# Shaping a minibinder against ribonuclease VapC

The binder covered a largely helical surface of the bacterial ribonuclease VapC, where aromatic and aliphatic side chains lay among glutamines, arginines and short loops.

Target sequence: MLILDSNTISYYFRGDPQVVPRLQALSPSDIGVPAIVEYELRYGLMRLPKAAMALRLSALQQLLRPMQSLPFDSACAMHCAEIRAKLEAAGTPIGAHDLLIAATALRHRATLVTRNVREFSRVPGLTWVDWHSQ

The starting design was a three-helix minibinder of 63 residues: MSEEEREKEKARLQEKAFKLFEKEVKKSDDKKIFHLAGLKLQFLEVGGTEEDYKRKVREIVER

Its second helix supplied most of the interface, running from target P28 and P66 across L63 and A59 to F13 and R14. All structures and binding effects described here were computed, and none was measured. Each step made substitutions in the best design so far, called the reference, and was compared with it.

## Step 1: K8W

When K8W was put into the binder, predicted affinity held about level. In helix 1, lysine had rested against target A51, and tryptophan did the same. The large ring found no additional partner, and the starting design remained the reference.

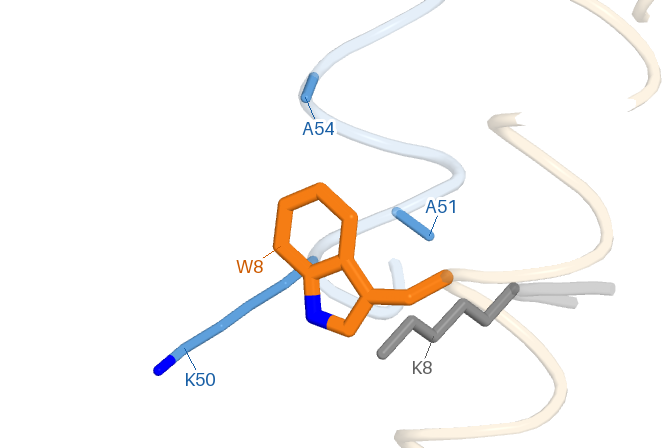
K8W near target K50, A51 and A54, with the old side chain in gray, the new one in orange and target residues in blue. These views use one predicted model apiece and draw its polar contacts as dashes; the description keeps to bonds found in a majority of the models.

## Step 2: H35Q+L41F

Computed affinity following H35Q+L41F turned out higher. Both positions lay in helix 2. Glutamine preserved histidine's contact with target Q24, including a hydrogen bond to its backbone. Phenylalanine kept leucine's contacts with target F13 and A59, gave up L63, and reached L45, R56 and L60. Elsewhere, binder E22 gained a hydrogen bond to target Q62, binder F34 met target Y12, and binder E45 formed a salt bridge with target R56.

The ring plausibly filled a mostly hydrophobic patch more fully, although neither substitution was tested alone. Both entered the reference.

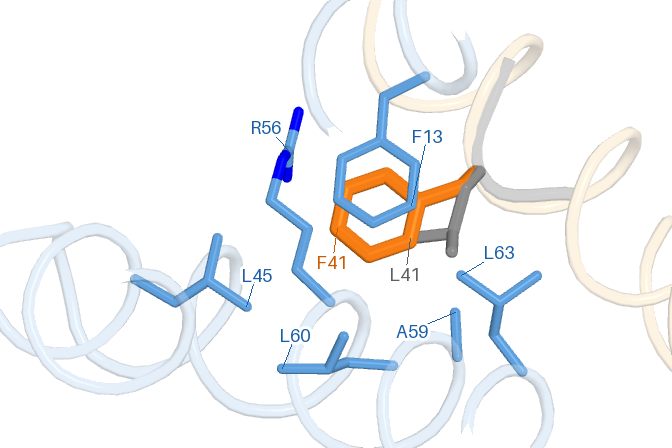
L41F among target F13, L45, R56, A59, L60 and L63.

## Step 3: E15Q

The model estimated that E15Q made little difference to binding. This helix 1 glutamate had no persistent target contact, and glutamine only grazed target L55. The hydrogen bond from binder E22 to target Q62 disappeared without evident cost. The reference was retained.

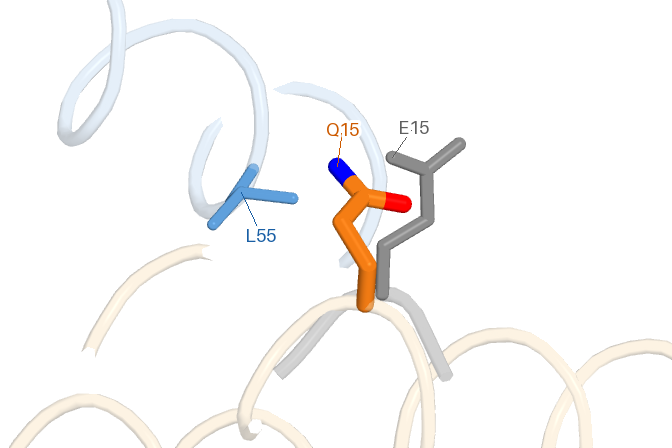
E15Q beside target L55.

## Step 4: G38F

With G38F installed, the design was predicted to be a far inferior binder. Glycine in helix 2 had lightly touched target Y12 and L63. The variant could not be placed reliably on the target, so its contacts were unknown. Glycine probably allowed a close approach that left no room for a ring, and it stayed in the reference.

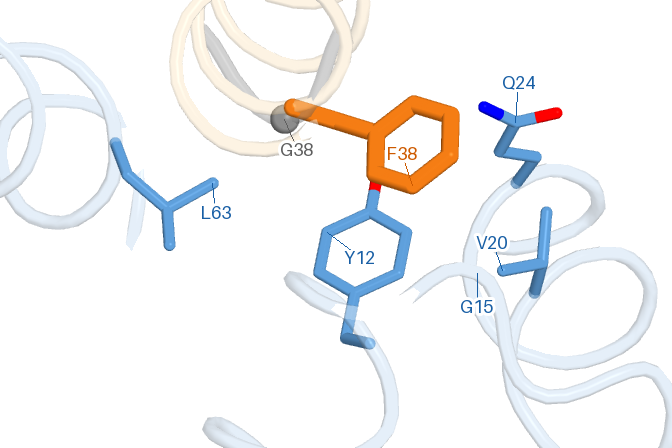
G38F with target Y12, G15, V20, Q24 and L63.

## Step 5: K31H

When K31H was introduced, predicted affinity fell. Near the start of helix 2, histidine kept lysine's contact with target P28 and added hydrogen bonds to the backbone of target Q24 and L26. These contacts did not explain the decline, although a new hydrogen bond need not repay the cost of displacing water. Lysine was kept.

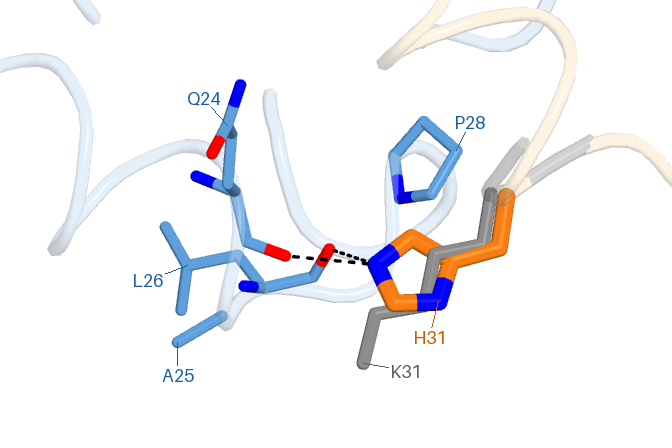
K31H near target Q24, A25, L26 and P28.

## Step 6: Y53F

Modelled affinity following Y53F turned out much higher. Neither ring at this helix 3 position made lasting contact with the target, but binder F18, in helix 1, now settled against target L55. Removing the hydroxyl may have improved packing within the binder and thereby adjusted its binding face, though the contacts alone did not account for so large a gain. Y53F joined the reference.

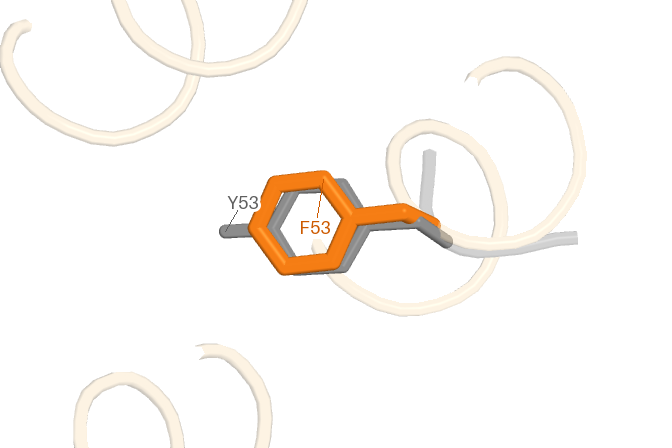
Y53F, with no target residue close enough to be drawn.

## Step 7: E15Q

The model estimated that E15Q, made in the updated reference, diminished binding. Neither glutamate nor glutamine held a target contact, so the interface offered no direct explanation. The same substitution had been roughly neutral before Y53F, suggesting that its effect depended on the surrounding sequence. Glutamate was kept.

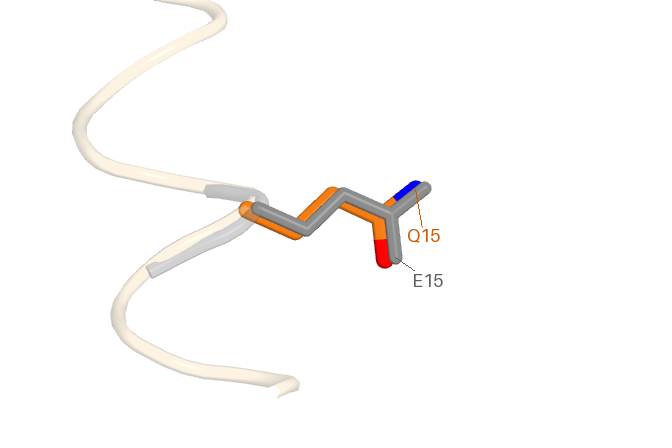
E15Q, with no target residue near enough to appear.

## Step 8: Q35N

With Q35N installed, the design was expected to bind less well. Asparagine still touched target Q24 but lacked glutamine's hydrogen bond to its backbone. Binder F18 also left target L55, and the backbone hydrogen bond between binder F34 and target Y12 was lost. The shorter side chain may have placed its polar amide poorly and unsettled the wider interface. The reference was unchanged.

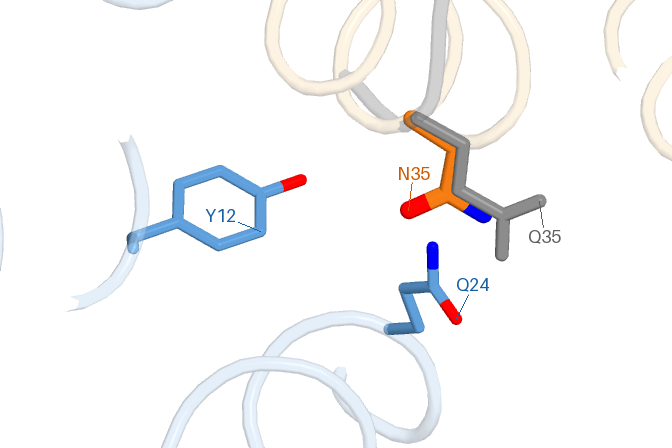
Q35N beside target Y12 and Q24.

## Step 9: E45D

When E45D was put into the binder, predicted affinity stayed about the same. Near the end of helix 2, both acids formed a salt bridge with target R56. The flexible arginine presumably accommodated the shorter reach of aspartate. The reference kept glutamate.

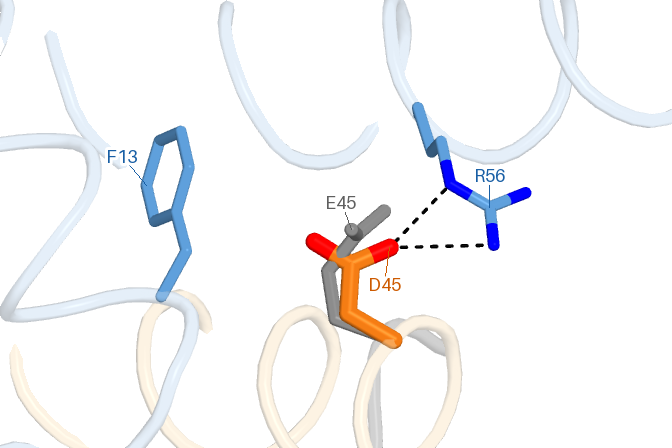
E45D with target F13 and R56.

## Step 10: F21E+E22L

Computed affinity following F21E+E22L turned out much lower. In helix 1, F21 had leaned on target Q62 while E22 hydrogen-bonded to it. Neither replacement maintained a target contact, and a new hydrogen bond from binder K40 to target Q62 did not compensate. Exchanging an interface ring for a charge may have been costly, but the two effects could not be separated. The pair was discarded.

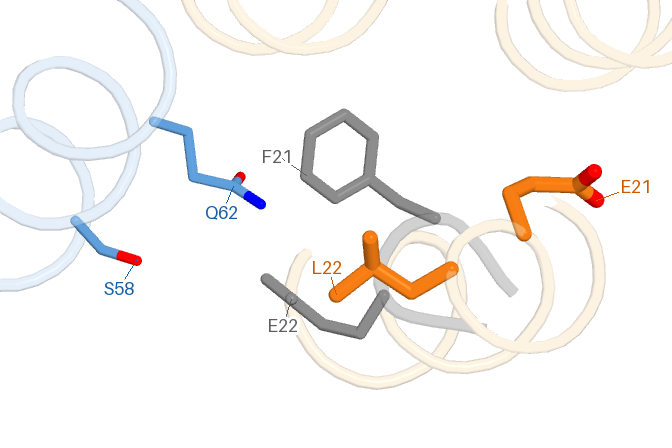
F21E+E22L near target S58 and Q62.

## Step 11: K40F

The model estimated that K40F boosted binding. In helix 2, phenylalanine lay against target A59 as lysine had, but its surroundings changed. Binder F18 gained contact with target S58, binder F21 with target A59, and binder V25 with target Q62. Meanwhile, target Q62 lost its hydrogen bond to binder E22 and its contact with binder A37, and the backbone hydrogen bond between binder L44 and target R56 disappeared.

A nonpolar ring probably suited the alanine surface better than a charged side chain and helped helix 1 lie against the target. K40F was carried into the reference.

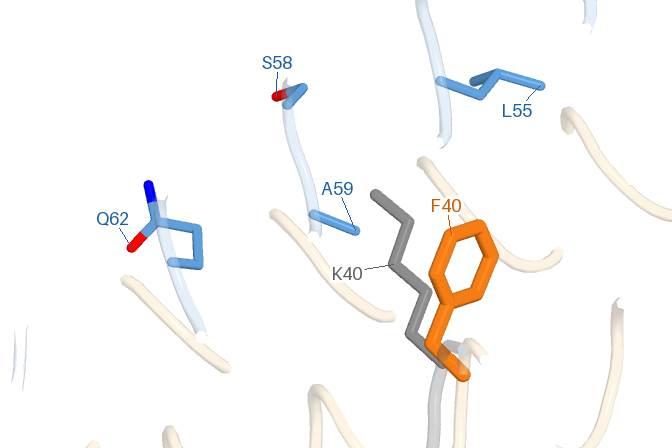
K40F facing target L55, S58, A59 and Q62.

## Step 12: K31E

With K31E installed, the design was predicted to be a roughly equivalent binder. Lysine had rested on target P28, whereas glutamate only brushed target Q24 and P28. Tolerance of this reversal suggested that histidine's earlier penalty was not simply due to losing a positive charge. The reference kept lysine.

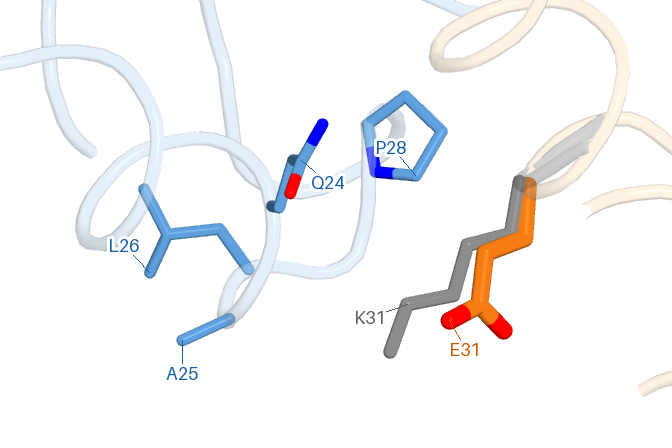
K31E near target Q24, A25, L26 and P28.

## Step 13: Q35M

When Q35M was introduced, predicted affinity changed little. In this reference, glutamine touched target Q24 without its earlier hydrogen bond, so methionine had no such bond to replace. It preserved the contact, while binder K31 gained a hydrogen bond to the backbone of target Q24. The amide appeared dispensable, but the reference stood.

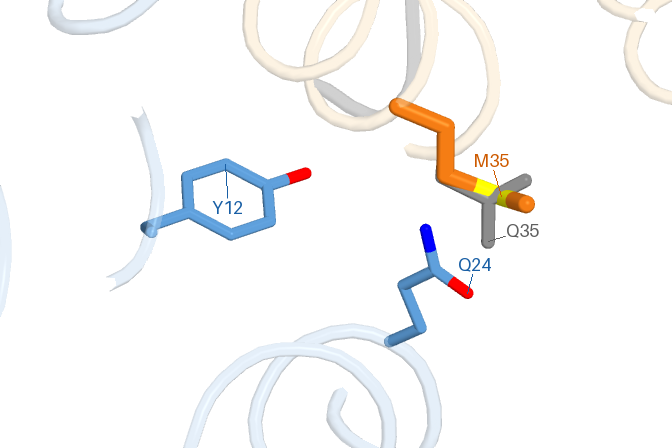
Q35M beside target Y12 and Q24.

## Step 14: I33Y

Modelled affinity following I33Y turned out far lower. Isoleucine in helix 2 had contacted target Q62. Tyrosine instead lay against target P28, L63 and P66 and hydrogen-bonded to the backbone of Q62 and L63. Binder D30 moved from target P66 to S27, where it formed a hydrogen bond, binder K31 lost target P28, and binder F18 replaced F21 against target A59.

The bulky ring seemed to win its contacts by pushing the binder into a less favorable position. Isoleucine was kept.

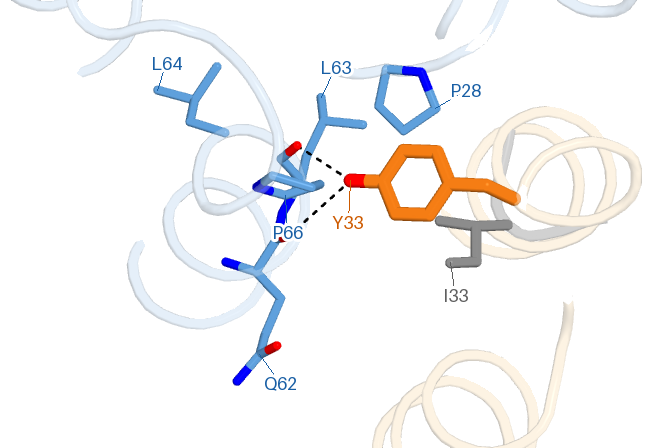
I33Y with target P28, Q62, L63, L64 and P66, the old binder overlaid on the new pose.

## Step 15: F34L+F41Q

The model estimated that F34L+F41Q weakened binding. At binder position 34, leucine retained target Y12, L23, P28 and L63 and added Q24, but no longer reached I31 or M67. At binder position 41, glutamine retained target F13, R56 and A59 and hydrogen-bonded to the R56 backbone, but lost L60.

Elsewhere, binder D30 met target P28, and target R56 regained a backbone hydrogen bond with binder L44 and a salt bridge with binder E45. Binder E45 and V46 parted from target F13 and R14, respectively. Lost hydrophobic packing probably outweighed the polar gains, although each substitution's share was unknown. Both phenylalanines stayed.

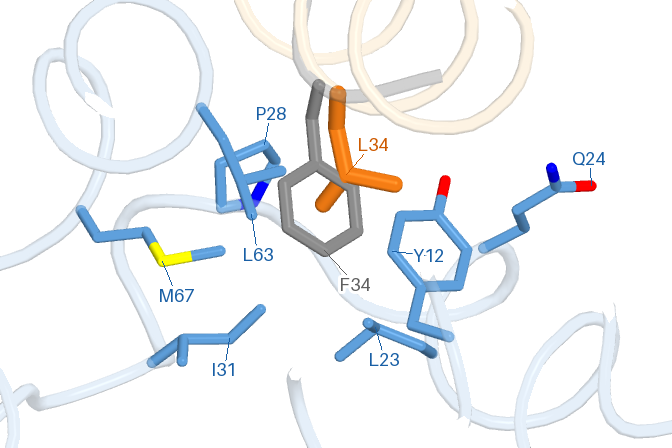
F34L among target Y12, L23, Q24, P28, I31, L63 and M67.

## Step 16: Q35I

With Q35I installed, the design was expected to bind about equally well. Isoleucine preserved glutamine's contact with target Q24, and binder K31 again formed a hydrogen bond to that residue's backbone. Like methionine, a branched nonpolar side chain apparently supplied adequate packing. The reference did not change.

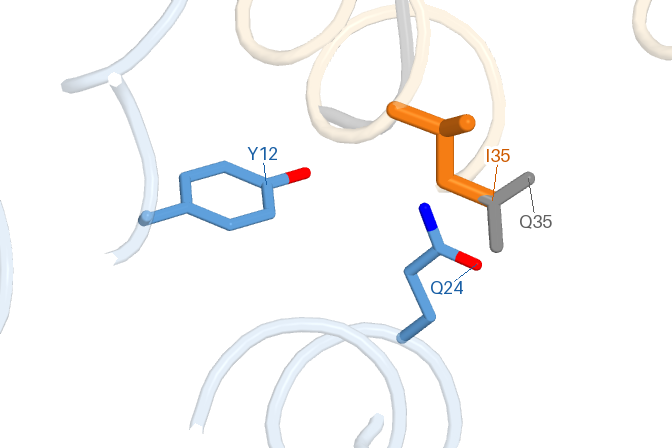
Q35I beside target Y12 and Q24.

## Step 17: F18V+Q35T

When F18V+Q35T was put into the binder, predicted affinity fell sharply. Valine kept phenylalanine's contact with target L55 but lost S58. Threonine only skimmed target Y12 and Q24, whereas glutamine had packed against Q24. Binder Q14 reached target L55, and binder L44 and E45 recovered their polar links to target R56, while binder E45 lost target F13.

Both smaller side chains probably left the interface less well filled, but neither could be blamed alone. The pair was discarded.

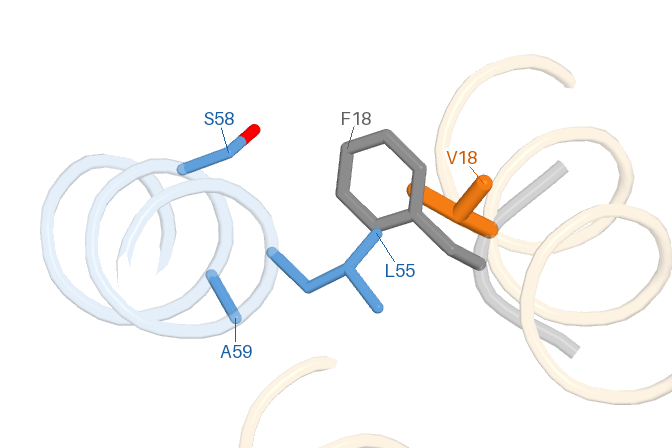
F18V near target L55, S58 and A59.

## The final design

The best design was the reference established in step 11, carrying H35Q+K40F+L41F+Y53F. It was predicted to bind far better than the starting design, and its interface was modelled with confidence.

Final sequence: MSEEEREKEKARLQEKAFKLFEKEVKKSDDKKIFQLAGLFFQFLEVGGTEEDFKRKVREIVER

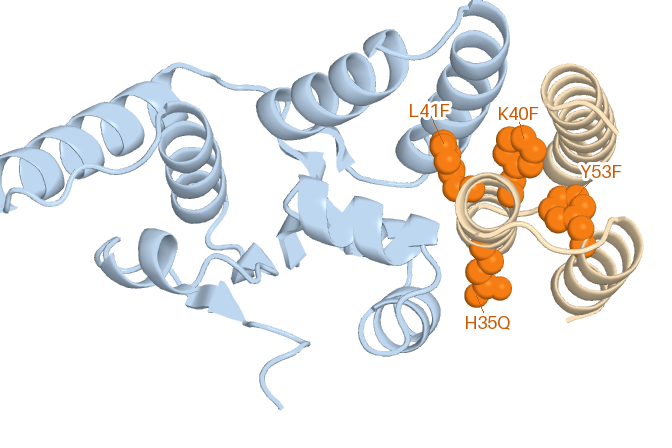
The final complex, with the target in pale blue, the binder in pale orange and the side chains of H35Q+K40F+L41F+Y53F as orange spheres.

## What this target wants from a binder

The predictions favored an aromatic face on helix 2. Binder F34 covered target Y12, L23, P28, I31, L63 and M67, binder F41 met target F13, R56, A59 and L60, and binder F40 lay over target A59. In helix 1, the nonpolar F18, F21 and V25 extended this face along target L55, S58, A59 and Q62. Away from the interface, binder position 53 favored phenylalanine over tyrosine. Binder Q42 hydrogen-bonded to the backbone of target Y12 and F13, but was never varied.

Other binder positions allowed some choice. Position 35 accepted glutamine, methionine or isoleucine, position 31 lysine or glutamate, and position 45 either acid.

The predictions argued against large rings at binder positions 33 and 38, histidine at 31, asparagine at 35 and, once F53 was present, glutamine at 15. Every paired substitution that removed an interface phenylalanine also lowered predicted affinity. Overall, they favored well-fitted nonpolar packing, and extra hydrogen bonds were no reliable sign of improvement.